# Side-chain substitutions in a minibinder against a bacterial DUF2958 protein

The target was a bacterial DUF2958 domain-containing protein. Its modelled binding site combined strands bearing hydrophobic and aromatic side chains with a neighbouring helix and loops, and included several glutamates.

Target sequence: MKLLSDEQAEKLPPLYATENIATKDKIVKIKFFTPDSNWTWYAVEYDKNEKIFFGFVNGHYPEWGYFSLEELEQIKGPLGLHIERDIHFKEQPFGQIKELQ

Starting 93-residue minibinder: QLSEEELKEEIKELEEEFKKYYKKAEELIEELEEKGKKFDKEYVVKMLEKKRKRFEKAMKNKNLPYITKIRKARMYISLLKRIIRYLEFALSQ

Predicted starting complex, target first:
């Protein structure tokens, strides 16, 4: 399964488009996760040319920053499983994501 | 609002920061190899070199506004730090 479809990429605003929006109000459009560990990526913005997201990474250290599509496609968890896109995740404001509260 | 000189100083600090983290990534790769840890070295090295080349290209482009250089620098440093976290995790396993 493709980690990011063209249709999904079109739904993400370009990098810096949300810079004037408060962190809690930024709309997270896509969630990626490790099926064999506990890392998650919450994407808010995307650059189609560089294939780089801006969003929130909840891994060893929870932090806002940039992460690349190529990185997500290549990472394997401890059981050798690839990162997956959460098809049940509905876009919502960052501040409303209950699993991060 | 930052002056032109303040923007240039920020760019210089970001260049130093990138070099610092790039060197840290190289040291972690050497340590992983010395300890026989499993990781995708070929991929990591390719990713590091790609980010360094893109960072340098942006910093050398005299047609980019200073604020654009700062934004790109922060983006590539953020990506570099993510590779470092992966390497640190691999080392801890």
């Amino acid at each position: 399964m493709k980690l990011l479809s063209d249709e999904q990429a079109e739904k993400l605003p370009p990098l810096y488009a949300t810079e004037n929006i408060a962190t809690k109000d930024k709309i997270v459009k896509i969630k990626f996760f490790t099926p064999d560990s506990n890392w998650t990526w919450y994407a808010v913005e995307y650059d189609k040319n560089e294939k780089i997201f801006f969003g929130f990474v909840n891994g060893h250290y929870p932090e806002w920053g940039y992460f690349s599509l190529e990185e997500l496609e290549q990472i394997k968890g401890p059981l050798g499983l690839h990162i997956e896109r959460d098809i049940h995740f509905k876009e919502q404001p960052f501040g409303q994501i209950k699993e991060l509260q | 609002q930052l002056s032109e000189e303040e923007l240039k100083e920020e760019i210089k600090e970001l260049e130093e920061e990138f070099k610092k983290y790039y060197k840290k990534a190289e040291e972690l790769i050497e340590e992983l190899e010395e300890k026989g840890k499993k990781f995708d070295k070929e991929y990591v090295v390719k990713m590091l070199e790609k980010k360094r080349k893109r960072f340098e290209k942006a910093m050398k482009n005299k047609n980019l506004p200073y604020i654009t250089k700062i934004r790109k620098a922060r983006m590539y440093i953020s990506l570099l730090k993510r590779i470092i976290r992966y390497l640190e995790f691999a080392l801890s396993q």

The binder met this site through its second and third helices. Each mutant was built on, and compared with, the working design, meaning the best design up to that point. All structures and binding outcomes were computational estimates, and none was measured.

## Leu79Lys and Phe89Tyr

The mutant combining Leu79Lys and Phe89Tyr ranked far worse than the starting design and was discarded. In binder helix 3, Leu79 had rested against target Ile52, Tyr66 and Phe67, and Phe89 against target His60. The mutant could not be placed reliably. A charge in that hydrophobic patch was a plausible cause, although the two substitutions were not separated.

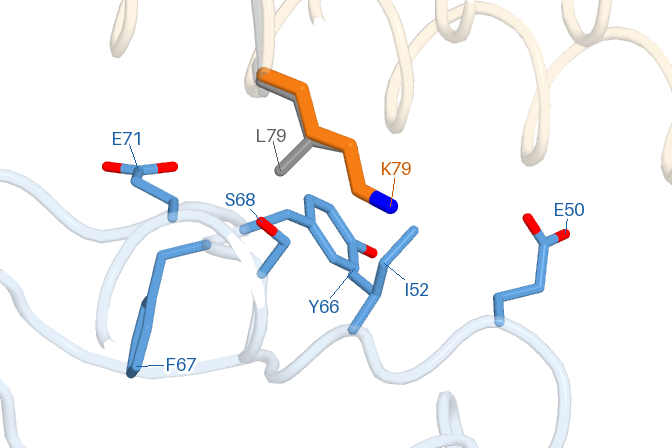
Leu79Lys is overlaid on the earlier pose, with the old side chain gray, the new one orange, and target residues, including Ile52, Tyr66 and Phe67, blue. In every panel, a dashed line is a polar contact in that particular model; the text goes by what most predictions agree on, which may be fewer bonds.

## Phe89Lys

With Phe89Lys, predicted affinity fell sharply, and phenylalanine was retained. No dependable binding arrangement emerged, but a flexible, charged chain was probably a poor replacement for the ring that had lain against target His60.

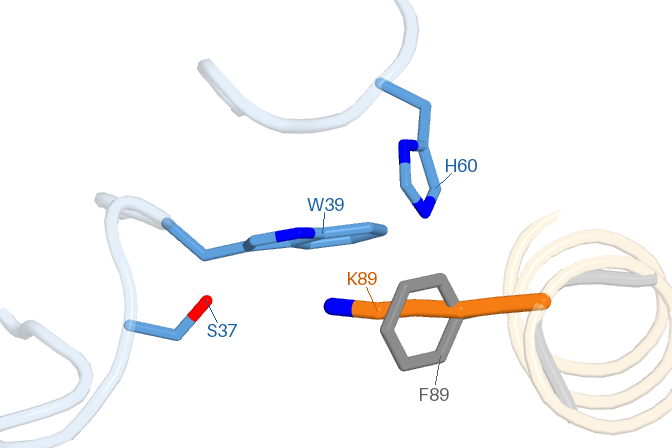
Phe89Lys is superimposed on the earlier pose beside target Ser37, Trp39 and His60.

## Ser78Met

Ser78Met was predicted to destabilize the complex and was dropped. The helix 3 serine had touched target Tyr66 and hydrogen-bonded to its backbone. Methionine lacks the hydroxyl and needs more room, either of which may have mattered, though the mutant's placement was uncertain.

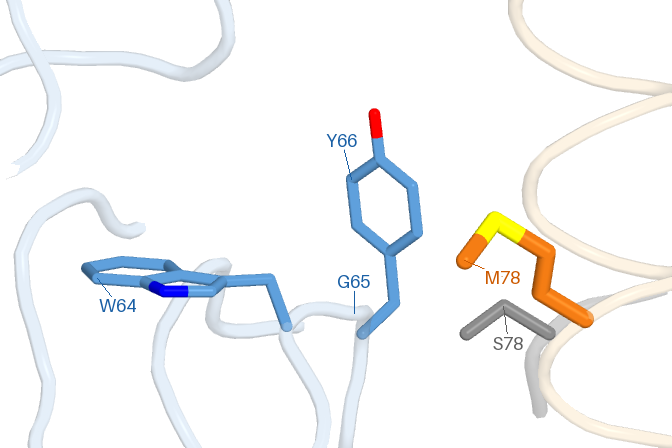
Ser78Met is shown with target Trp64, Gly65 and Tyr66.

## Arg71Pro

The modelled interface deteriorated with Arg71Pro, which was not kept. The arginine had leaned on target Tyr16 and formed a salt bridge with target Glu19. The new contacts could not be established, but proline cannot supply that charge and may also have distorted helix 3.

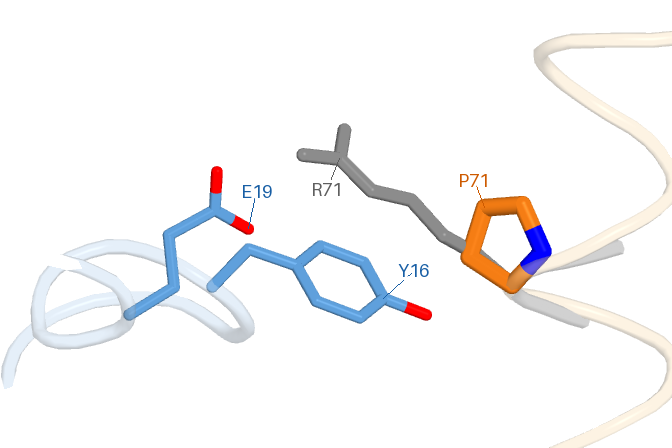
Arg71Pro appears beside target Tyr16 and Glu19.

## Lys50Leu and Phe89Thr

Together, Lys50Leu and Phe89Thr lowered predicted affinity greatly, so the starting design stood. Leucine removed the helix 2 charge that had paired with target Glu70, while threonine removed the ring beside target His60. Either loss could have contributed, and the modelled complex was too uncertain to distinguish them.

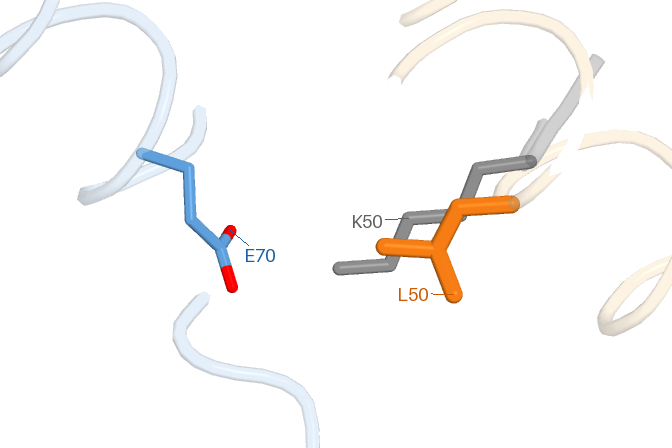
Lys50Leu is drawn with target Glu70.

## Lys51Trp

Lys51Trp ranked better and entered the working design. The helix 2 lysine had made no persistent target contact, whereas tryptophan lay against target Ile52 and Ser68. Binder Arg54 also gained a hydrogen bond to the backbone of target Glu50. The broad indole ring probably helped by extending the packing around Ile52 without sacrificing an existing interaction.

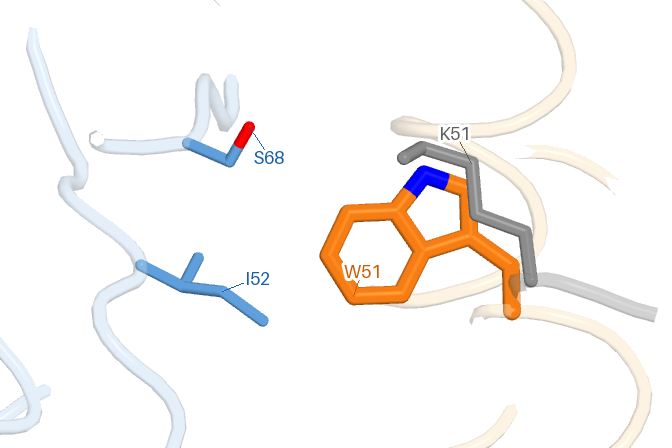
Lys51Trp is shown beside target Ile52 and Ser68.

## Ala25Gly

Ala25Gly left the ranking essentially unchanged and was not adopted. Neither residue at this helix 1 position made lasting contact with the target, consistent with the neutral result.

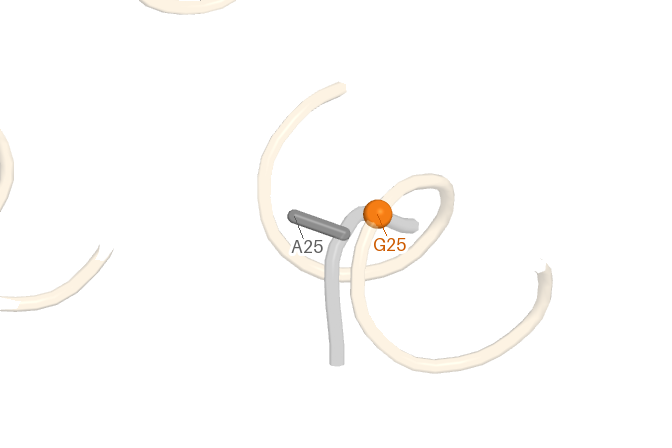
Ala25Gly is shown with no target residue near enough to draw.

## Leu79Lys and Arg82Lys

Predicted affinity dropped steeply when Leu79Lys was paired with Arg82Lys, and both were rejected. In helix 3, Arg82 had lain along target Val57 and Phe67 while forming salt bridges with target Glu63 and Glu71. Lysine preserved its charge but not its branched guanidinium group. The mutant had no trustworthy placement, and although suspicion again fell on a charge at binder position 79, Arg82Lys may have contributed.

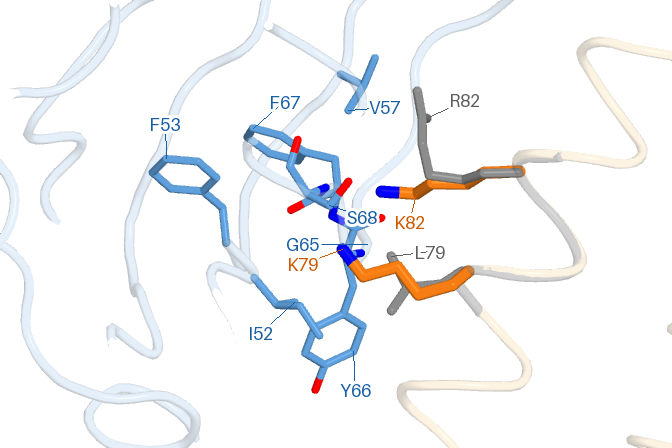
Arg82Lys and Leu79Lys are overlaid on the earlier pose near target Ile52, Val57, Tyr66 and Phe67.

## Tyr43Phe and Met75Thr

The modelled interface improved with Tyr43Phe and Met75Thr, and both were carried forward. In helix 2, Phe43 kept the tyrosine's contacts with target Glu71 and Gln74 and also reached Glu70. In helix 3, Thr75 preserved the methionine's packing against target Ile52 and Tyr66 while adding a hydrogen bond to target Tyr16. Threonine's combination of methyl and hydroxyl groups may have suited this partly polar spot, but neither substitution could be credited alone.

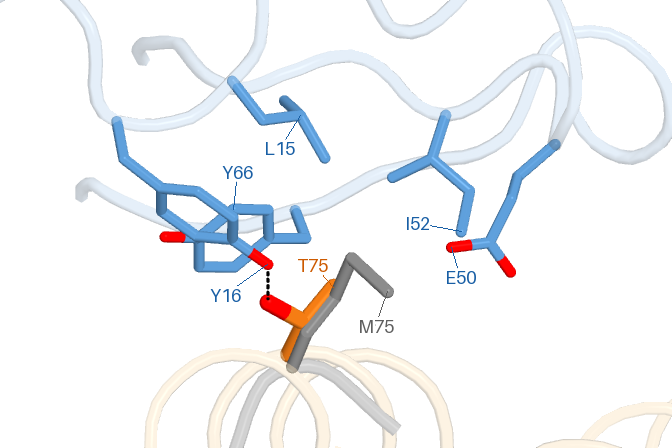
Met75Thr is drawn among target Leu15, Tyr16, Glu50, Ile52 and Tyr66.

## Arg85Gln

Predicted affinity rose with Arg85Gln, which joined the working design. The helix 3 arginine had contacted target Tyr61 and formed a salt bridge with target Glu63. Glutamine gave up that bridge but fitted against target Trp39, His60 and Tyr61, hydrogen-bonding to the His60 backbone. Binder Arg82 and Phe89 gained packing against target Phe67 and Trp39, respectively, while binder Arg54 lost its packing against target Glu50. The shorter, neutral amide apparently fitted these loops well enough to outweigh the losses.

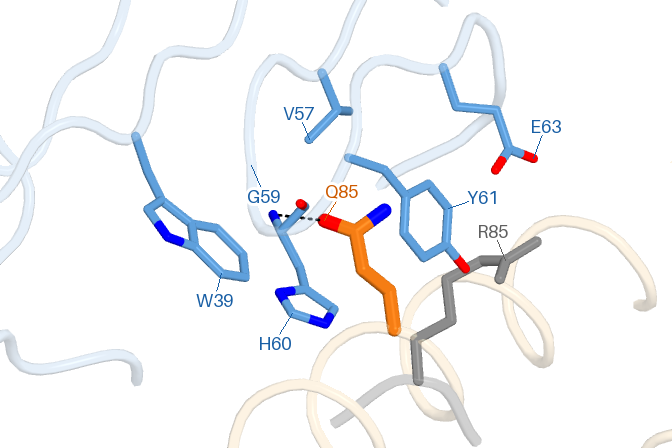
Arg85Gln appears with target Trp39, His60, Tyr61 and Glu63.

## Lys72Val and Phe89Tyr

The mutant carrying Lys72Val and Phe89Tyr ranked about level with the working design and did not replace it. In helix 3, Val72 lost the lysine's salt bridge to target Glu50 and only grazed target Tyr16. Binder Tyr76 also lost its contacts with Glu50, and binder Thr75 its packing against target Ile52, while Tyr89 maintained the ring contacts with target Trp39 and His60. The contacts did not explain why these losses cost so little.

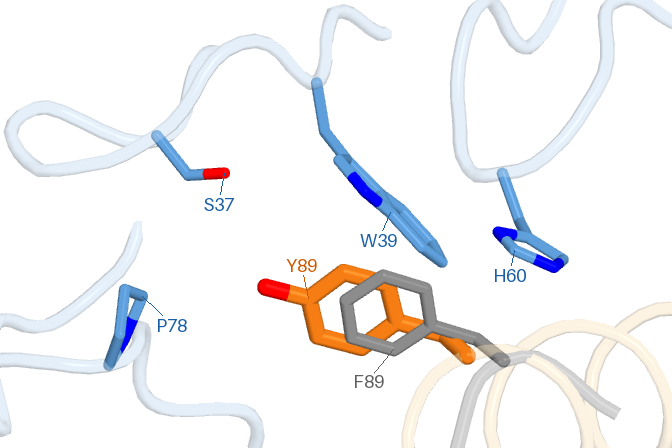
Phe89Tyr is shown among target Ser37, Trp39, His60 and Pro78.

## Phe89Tyr

Alone, Phe89Tyr made no appreciable difference to predicted affinity and was not retained. Both rings rested against target Trp39 and His60. Given the poor result with lysine, this suggested a preference for an aromatic side chain. It also pointed to Leu79Lys as the main liability in the first mutant, albeit in a different background.

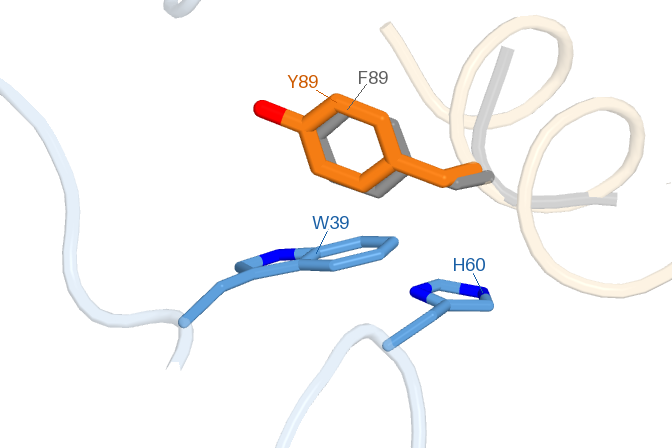
Phe89Tyr is drawn beside target Trp39 and His60.

## Ser92Ala

The ranking held steady with Ser92Ala, and serine stayed. Near the end of helix 3, either side chain merely brushed target His60, so the hydroxyl appeared to contribute little.

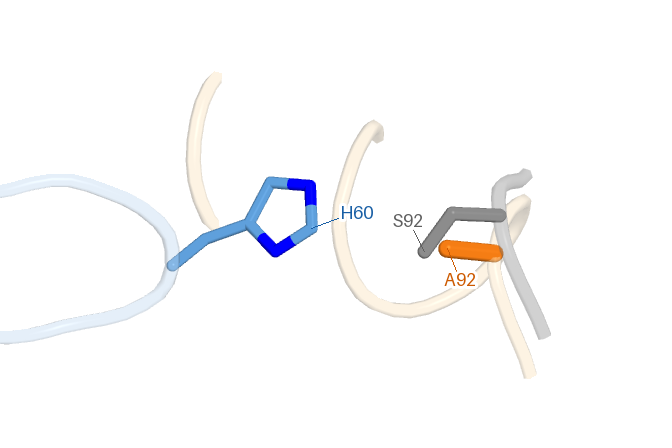
Ser92Ala appears next to target His60.

## Glu88Thr

Glu88Thr ranked worse and was set aside. The helix 3 glutamate had only skimmed target His60 and Tyr61, and threonine made no sustained contact. However, binder Gln85 exchanged its packing and hydrogen bond with His60 for a hydrogen bond to target Glu63, and binder Phe89 lost contact with target Trp39. The penalty therefore seemed indirect, arising through neighbouring side chains.

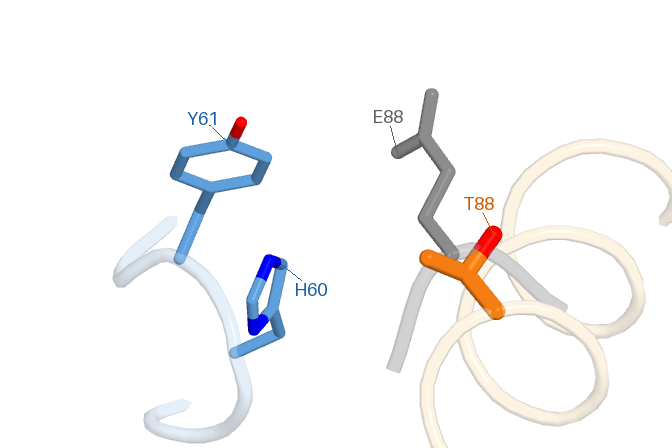
Glu88Thr is shown with target His60 and Tyr61.

## Glu88Asn

Glu88Asn was predicted to destabilize the complex, so glutamate remained. Asparagine likewise had no steady contact with the target, and binder Gln85 again shifted from target His60 to Glu63. Binder Lys46 lost its salt bridge to target Glu70, and new contacts from binder Asp40 to target Gln74 and binder Arg54 to target Glu50 evidently did not compensate. Both replacements suggested that Glu88 helped keep Gln85 against the target loop.

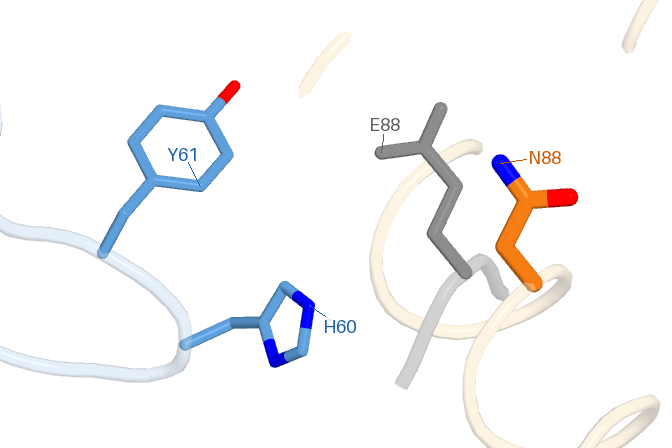
Glu88Asn is drawn near target His60 and Tyr61.

## Phe43Thr and Arg71Ser

With Phe43Thr and Arg71Ser, the modelled interface deteriorated, and neither was kept. Binder Thr43 still touched target Gln74 but no longer Glu71. Binder Ser71 lost the salt bridge to target Glu19 and the backbone hydrogen bond to target Tyr16, which it scarcely reached. Elsewhere, binder Met47 moved from target Glu70 to Glu71, while binder Leu79 and Tyr86 gained contacts with target Ser68 and Ile75, respectively. Shortening either substituted side chain could have caused the decline.

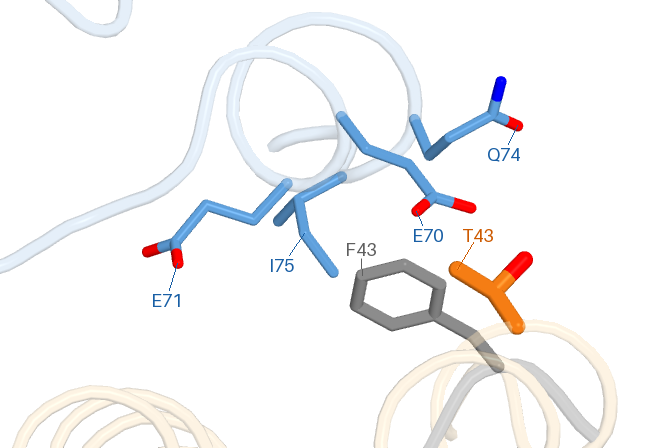
Phe43Thr appears with target Glu70, Glu71, Gln74 and Ile75.

## The design carrying Tyr43Phe, Lys51Trp, Met75Thr and Arg85Gln

The best design overall combined these four substitutions. It ranked far better than the starting design, and its interface was predicted with confidence.

Final sequence: QLSEEELKEEIKELEEEFKKYYKKAEELIEELEEKGKKFDKEFVVKMLEKWRKRFEKAMKNKNLPYITKIRKARTYISLLKRIIQYLEFALSQ

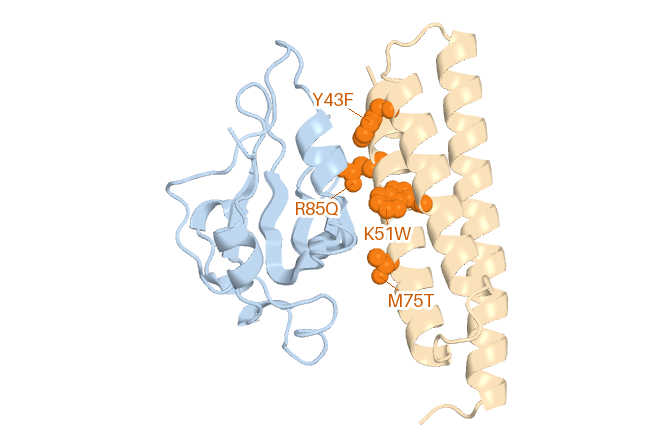
The final complex is shown with the target pale blue, the binder pale orange and the substituted side chains as orange spheres.

## What the predictions favoured

At the centre, the predictions favoured binder Leu79 against target Ile52, Tyr66 and Phe67, flanked by a large aromatic residue at binder position 51 and a small hydrogen-bonding serine at 78. Binder Phe43 and Thr75 were favoured as a pair. Against the target loops bearing Trp39 and His60, the preferred binder residues were glutamine at 85 and phenylalanine or tyrosine at 89, apparently supported by glutamate at 88.

Basic binder residues met the surrounding target glutamates: Lys46 and Lys50 paired with Glu70, Arg54 and Lys72 with Glu50, Arg71 with Glu19, and Arg82 with Glu63. Not every salt bridge appeared necessary, since mutants lacking those from binder positions 72 or 85 ranked no worse.

The predictions argued against binder lysine at 89, methionine at 78, proline at 71, and threonine or asparagine at 88. On the evidence of paired substitutions only, they also disfavoured lysine in the hydrophobic centre at position 79.